The target is an ester cyclase, or possibly one domain of it. Its site combines helices with loops and mixes hydrophobic patches with charged side chains.

Target sequence: MTEQQHQGQTRAEGQEEASRTARNKEVFRHFHDVVNSRDAAAIDKTIREYVAPDVVFHAPVPTELPGLEAFRAVWPVLLRAFPDIQVRIEDLIAEGDKVVARNTVTGTHLGEYRGLAPTGRSVTYDEIFVFRFEDGRIAEAWGVVDVLGQLRQLGALPV

The starting design is a helical minibinder of 65 residues: MTTEELDERAREEFREAIEKAQNGEDASEPLENIRRLRRQLKEAGDYENALIVSFYLANFEYYFG

The two are predicted to dock like this:
């Protein structure tokens, strides 16, 4: 293999990687925009389009649900508790087949949440999610949510 | 079952579990009632309500886990 052919192959591989990471980040930004529309039907439609049917969801809250159904159920549940929920991307990093999102989430506690009657309090909390993409769809997700901080702001923890 | 009915049933069991645990009593019965409710909801395909019930169980774990 000539040096020219090797350099061409290396440049093409770098462009394919950059295109893949750009596409995966674009899918995530689309999710983010749809989530912030707070339209449960639009969110569900986007999940059905861009999340693999056999997604493995390592949910921050332990569930016994199939991964796709847990993924689908999260947003109606959060919207009921926090009708004004907003997710702000602080960092969006992509490498290989993964996208990492560090977000700040805000909302007003206006519905039943985690056994708490609505308090009317506002919350601001952090989360970090890692998404593994396969063929332009989310195939696996991990997440950490600052639930302790959230519950403290709602007045739900013993001091 | 409606969201209001679900919240009432699950909240009552959750409060009972919390009270029992705070008093050093066995909270197994109310927790099992919550788990049974979740199994029934999952079997019925009501995944939104099953997730809500999972949140009650997670909250107990934060208090007493």

All structures and binding effects described here come from computational prediction, not from experiment.

The binder's third helix supplies most of the starting interface. It runs from the target's Ala73, Val74 and Val77, past the target loops carrying Val61 and Arg114, to the target's Val147, Leu151 and Pro158. Each mutant is built on and compared with the current lead, initially the starting design.

Taken on its own, L51I is predicted to disfavor binding. Leu51, in the binder's third helix, rests against the target's Thr63, Ala73, Val74 and Val77. Isoleucine branches closer to the backbone and may fit this patch less well, though the mutant cannot be placed reliably enough to tell.

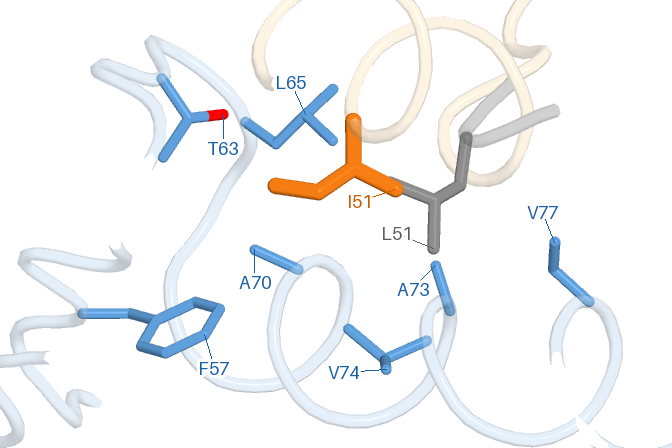
L51I is shown near the target's Thr63, Ala73, Val74 and Val77, with the old side chain gray, the new one orange and target residues blue. Here and below, any dashes link polar atoms that lie close in one sampled model; the text follows the consensus of the predictions, so the two can differ.

With D7N, F14I and I52E, the binder is expected to hold the target more loosely. In the current lead, Asp7 lies near the target's like-charged Glu112, Phe14 grazes target Arg114 and Gly115, and Ile52 meets target Val77. Putting a charge against that valine may be costly, but the mutant's placement is uncertain and no substitution is isolated.

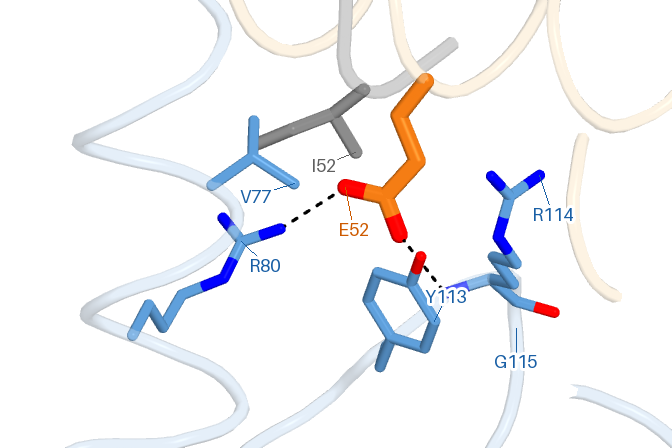
I52E is shown with the target's Val77, Arg80 and Tyr113.

The mutant carrying K42I outperforms the current lead in predicted binding and replaces it. Lys42, in the binder's second helix, lies against target Glu64 and Leu65 and hydrogen-bonds to the Glu64 backbone. Isoleucine gives up the bond but keeps the packing, suggesting that a nonpolar surface is enough here. Elsewhere, binder Ser54 reaches target Thr63, and binder Asp7 leaves target Glu112, possibly easing repulsion.

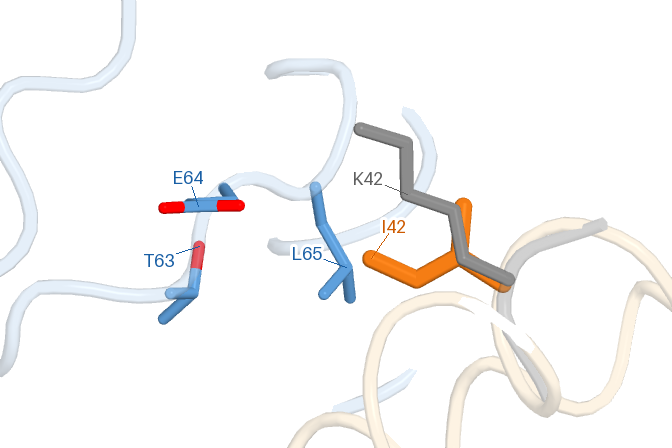
K42I is shown beside the target's Thr63, Glu64 and Leu65.

In the A58D mutant, modelled binding is stronger, and the substitution is kept. The binder's third-helix Ala58 touches target Val61, whereas aspartate forms a salt bridge with target Arg114. This charge pairing probably outweighs the packing lost as nearby contacts rearrange.

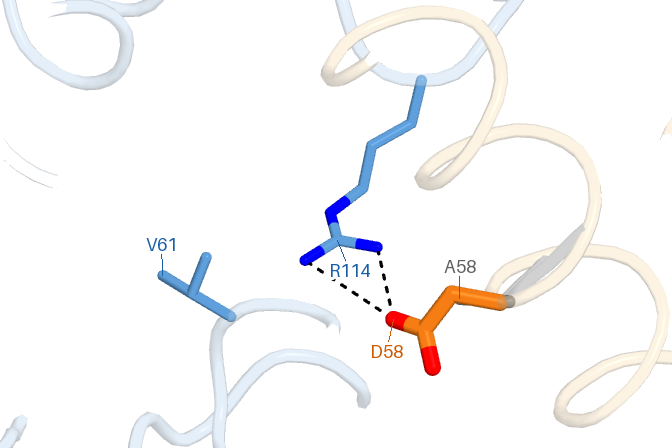
A58D is shown with the target's Val61 and Arg114.

Taken together, R11L and F14H are predicted to favor binding greatly, and both are carried forward. In the binder's first helix, position 11 trades a salt bridge with target Glu112 for packing against target Gly115. Glycine leaves its backbone accessible, which may suit leucine. Binder His14 brushes target Arg114 and Gly115, where Phe14 has no lasting contact in the current lead. How the two substitutions share the gain is unresolved.

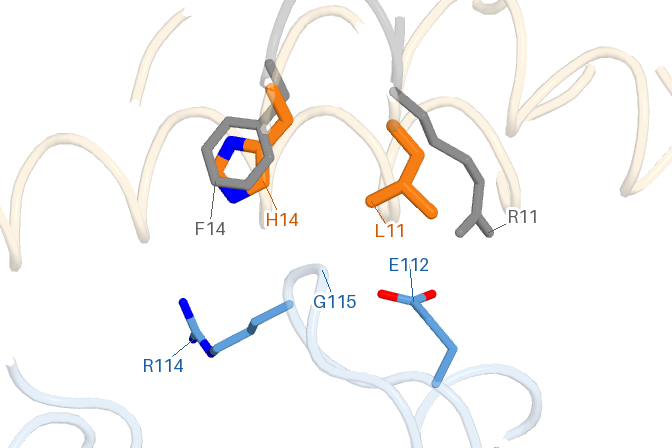
R11L and F14H are shown near the target's Glu112, Arg114 and Gly115.

With Y63I, the binder is expected to attach more loosely. Tyr63, near the end of the binder's third helix, covers target Ala156, Leu157 and Pro158, while the smaller isoleucine reaches only Pro158. Binder Leu11 also loses target Gly115, so reduced packing is a plausible cause.

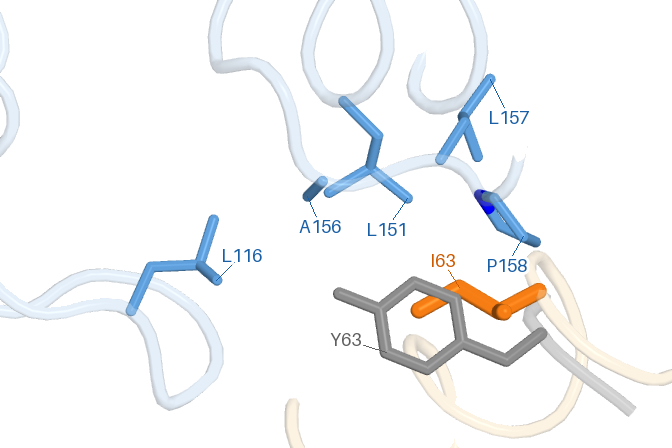
Y63I is shown with the target's Ala156, Leu157 and Pro158.

The mutant carrying Y63F underperforms the current lead in computed binding. Without its hydroxyl, the ring meets target Leu151, Leu157 and Pro158 but leaves Ala156. Binder Asn59 and Tyr62 lose target Leu151, and binder Phe55 loses target Val77. A new salt bridge from binder Glu48 to target Arg80 apparently fails to compensate.

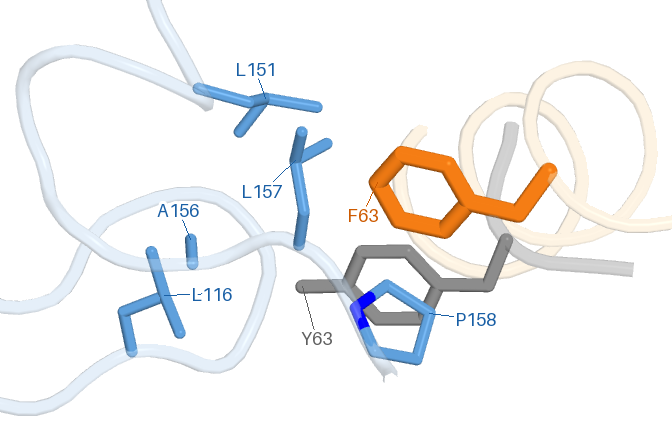
Y63F is shown with the target's Leu151, Ala156, Leu157 and Pro158.

In the L51A mutant, predicted binding is far weaker. Binder Leu51 now nestles among target Pro62, Ala73, Val74 and Val77, and alanine would probably leave a gap there. No dependable complex emerges. Together with L51I, this suggests that both size and shape matter.

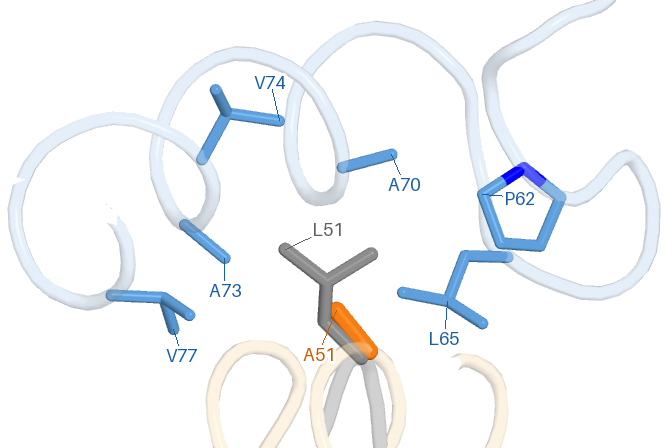
L51A is overlaid on the earlier design's pose, near the target's Pro62, Ala73, Val74 and Val77.

As a group, R15N, F55L and Y63I appear roughly neutral for predicted binding, so the current lead stays. Binder position 15 makes no persistent contact either way. Third-helix Leu55 keeps target Arg114 but exchanges target Val77 and Tyr113 for Val61, while binder Ile63 again reaches only target Pro158. Since Y63I alone is unfavorable, its companions seem to offset it.

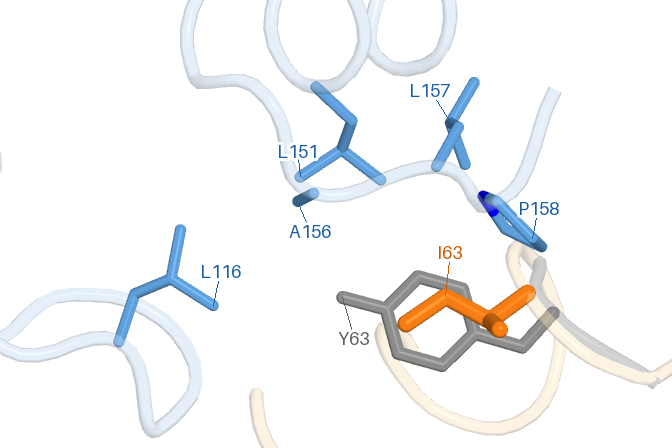
Y63I is shown beside the target's Leu151, Ala156, Leu157 and Pro158.

With H14E and E48L, the binder is expected to hold the target far more loosely. Binder Glu14 loses histidine's light touch on target Arg114 and Gly115. Early in the third helix, Leu48 keeps target Ala73 but loses Pro76, and binder Leu51 slips off target Val77. These modest changes do not fully explain so large a drop, and either substitution could be responsible.

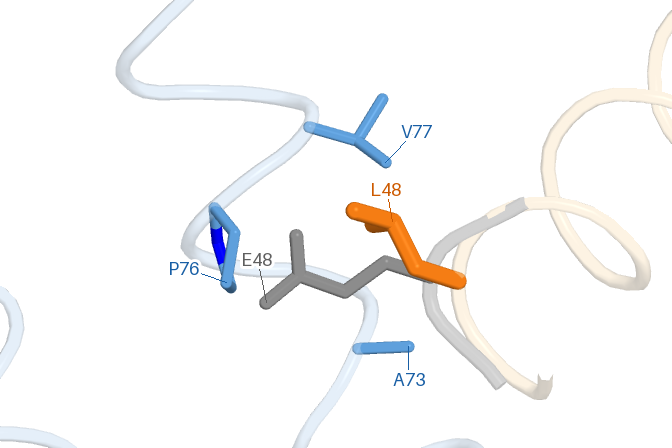
E48L is shown with the target's Ala73, Pro76 and Val77.

The mutant carrying L11V falls short of the current lead in modelled binding. Binder Leu11 reaches target Gly115, but the shorter valine finds no stable partner. Reach therefore seems to matter here, beyond simply being hydrophobic.

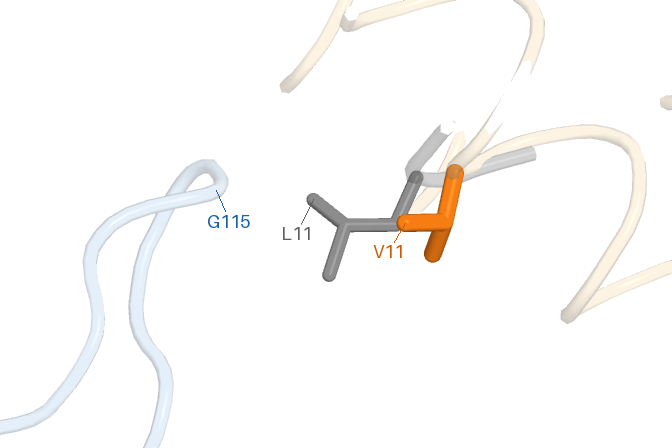
L11V is shown with the target's Gly115.

In the mutant combining L11Y, R38E and Y63F, predicted binding is far weaker, with no trustworthy placement. Arg38, in the binder's second helix, forms a salt bridge with target Glu64, so reversing its charge may create repulsion. However, tyrosine could also crowd target Gly115, and Y63F is already unfavorable alone.

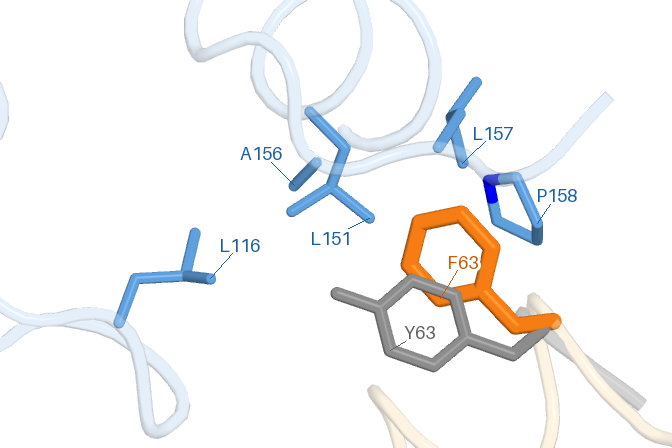
Y63F is overlaid on the earlier design's pose, near the target's Ala156, Leu157 and Pro158.

Taken together, A50I, S54P and F55A are predicted to disfavor binding severely. In the current lead's third helix, Ala50 touches target Leu65, Ser54 touches target Pro62, and Phe55 spans target Val77, Tyr113 and Arg114. Proline may distort the helix, while alanine removes much of a packing surface. Both ideas remain inferences, as the mutant's position on the target is unresolved.

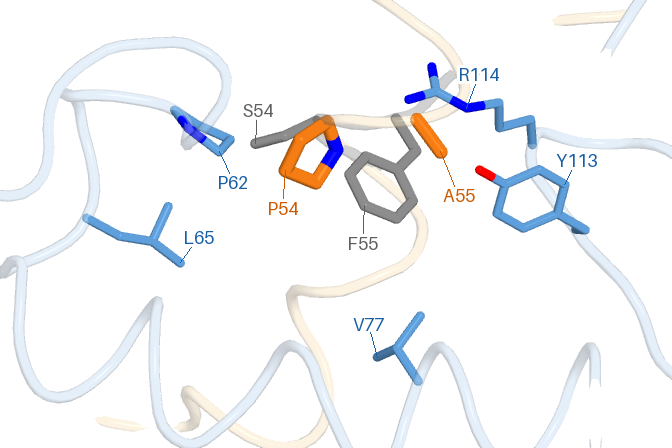
F55A and S54P are overlaid on the earlier design's pose, near the target's Pro62, Val77, Tyr113 and Arg114.

With F55L, N59A and Y62E, the binder is expected to bind about as well as the current lead, which is retained. Binder Leu55 again lies against target Val61 and Arg114. Further along that helix, Ala59 loses asparagine's hydrogen bond to the target's Arg114 backbone, and Glu62 keeps target Val147 and Leu151 but not Leu148. New packing, including binder Asp58 against target Val61, may balance these losses.

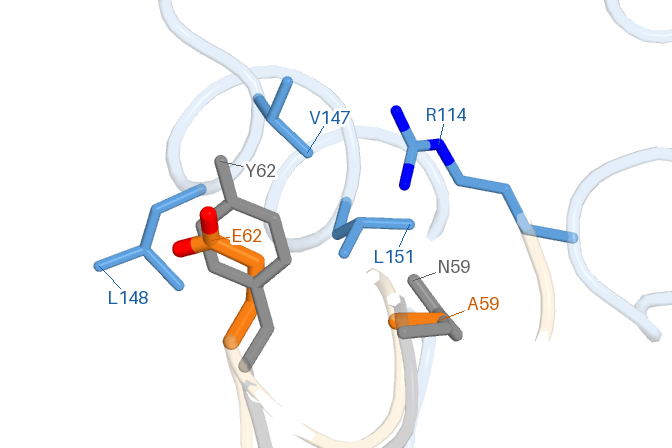
Y62E and N59A are shown with the target's Arg114, Val147, Leu148 and Leu151.

The mutant carrying A50V, L51F and D58P falls far below the current lead in predicted binding and has no reliable bound arrangement. Valine adds bulk beside target Leu65, and phenylalanine may overfill the space around target Val74. Proline removes the salt bridge to target Arg114 and may bend the binder's helix. Any of these could contribute.

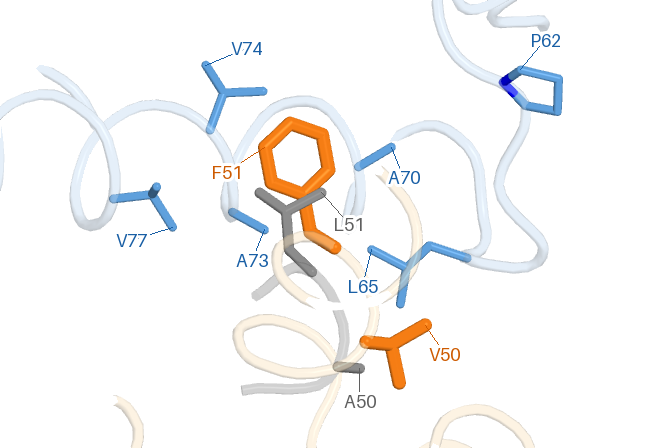
L51F and A50V are shown near the target's Leu65, Ala73, Val74 and Val77.

In the mutant combining P30A, Y62Q and Y63I, computed binding is stronger, making it the current lead. Position 30, in the binder's second helix, has no sustained target contact before or after, though alanine may steady that helix. Binder Gln62 retains only target Val147, and binder Ile63 just skims target Ala156 and Leu157. Meanwhile, binder Phe55 and Asp58 gain target Val61, and binder Leu11 loses target Gly115. The contacts do not clearly explain the gain, but a substitution that is unfavorable alone can evidently belong to a favorable set.

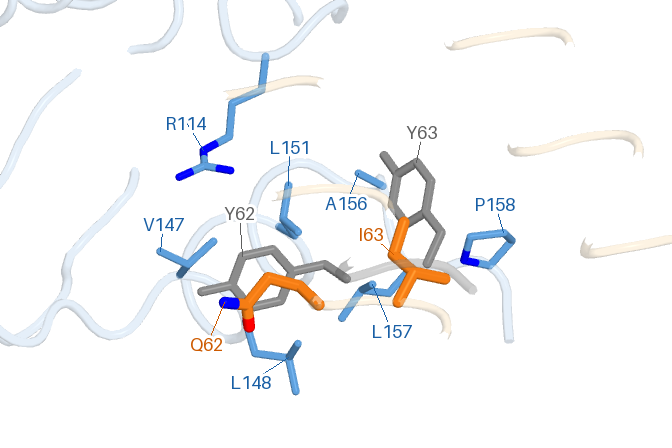
Y63I and Y62Q are shown with the target's Val147, Leu151, Ala156, Leu157 and Pro158.

Taken on its own, N59A is predicted to be about neutral for binding and is not adopted. Binder Asn59 hydrogen-bonds to the backbone and side chain of target Arg114, whereas alanine merely rests against it. Those bonds may offer little net benefit over bonds to water, or new packing may compensate, such as binder Gln62 against target Leu151.

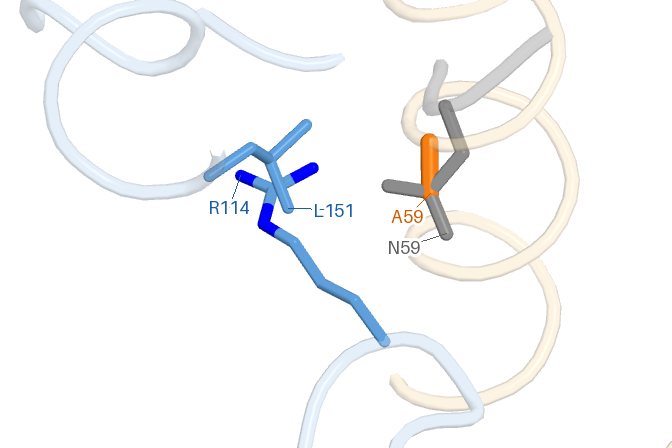
N59A is shown with the target's Arg114 and Leu151.

With D7L, F55L and N59A, the binder is expected to hold the target more tightly, and all three are kept. Neither residue at binder position 7 makes a steady contact. Binder Leu55 retains target Val61, Tyr113 and Arg114 but releases Val77, and binder Ala59 again forgoes the hydrogen bonds. The gain may arise nearby, where binder Leu11 regains target Gly115 and binder Tyr56 hydrogen-bonds to target Glu112. N59A is about neutral alone, so the other substitutions probably contribute, but their roles cannot be separated.

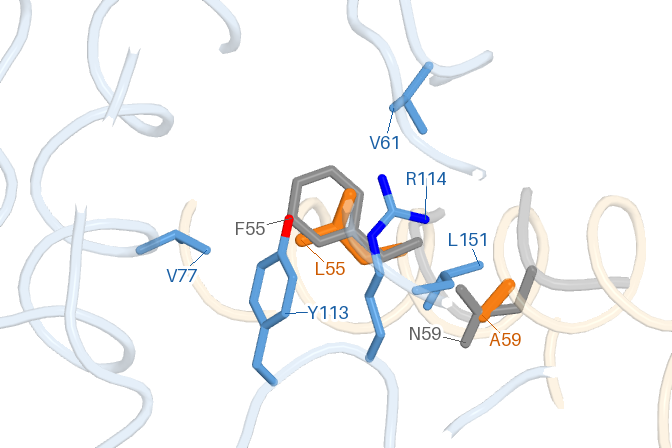
F55L and N59A are shown with the target's Val61, Val77, Tyr113 and Arg114.

This last mutant is the best design overall, with a confidently modelled interface and far better predicted binding than the start. It carries D7L, R11L, F14H, P30A, K42I, F55L, A58D, N59A, Y62Q and Y63I.

Final sequence: MTTEELLERALEEHREAIEKAQNGEDASEALENIRRLRRQLIEAGDYENALIVSLYLDAFEQIFG

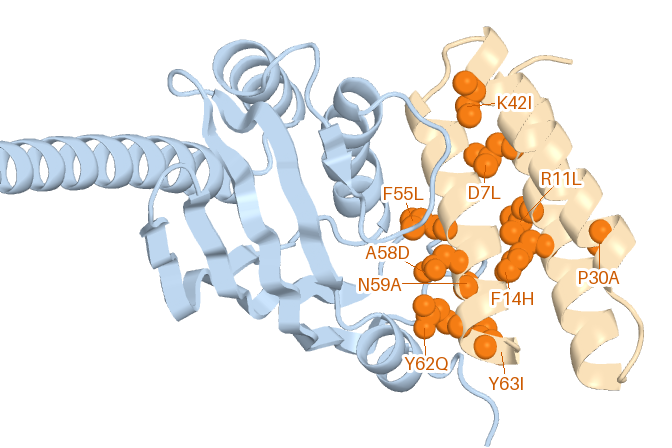
The final complex is shown with the target pale blue, the binder pale orange and side chains that differ from the start as orange spheres.

Against this target, the predictions favor an unbroken third helix with leucine at binder position 51, fitted to target Ala73, Val74 and Val77 and flanked by binder Glu48 and Ile52. Around the target's Arg114 loop, they favor aspartate at binder position 58 for a salt bridge, leucine or phenylalanine at 55, and leucine at 11, with binder Tyr56 bonding to target Glu112. At the target's Glu64 and Leu65, they favor nonpolar isoleucine at binder position 42 alongside the retained positive charge of binder Arg38. Binder positions 59, 62 and 63 accept smaller side chains, although 63 does so without predicted cost only in combination.

The predictions argue against shrinking or reshaping binder Leu51 and against shortening binder Leu11. More tentatively, because the evidence comes from combined substitutions, they also discourage proline in the third helix, glutamate at binder positions 14, 38 or 52, leucine at 48, and alanine at 55.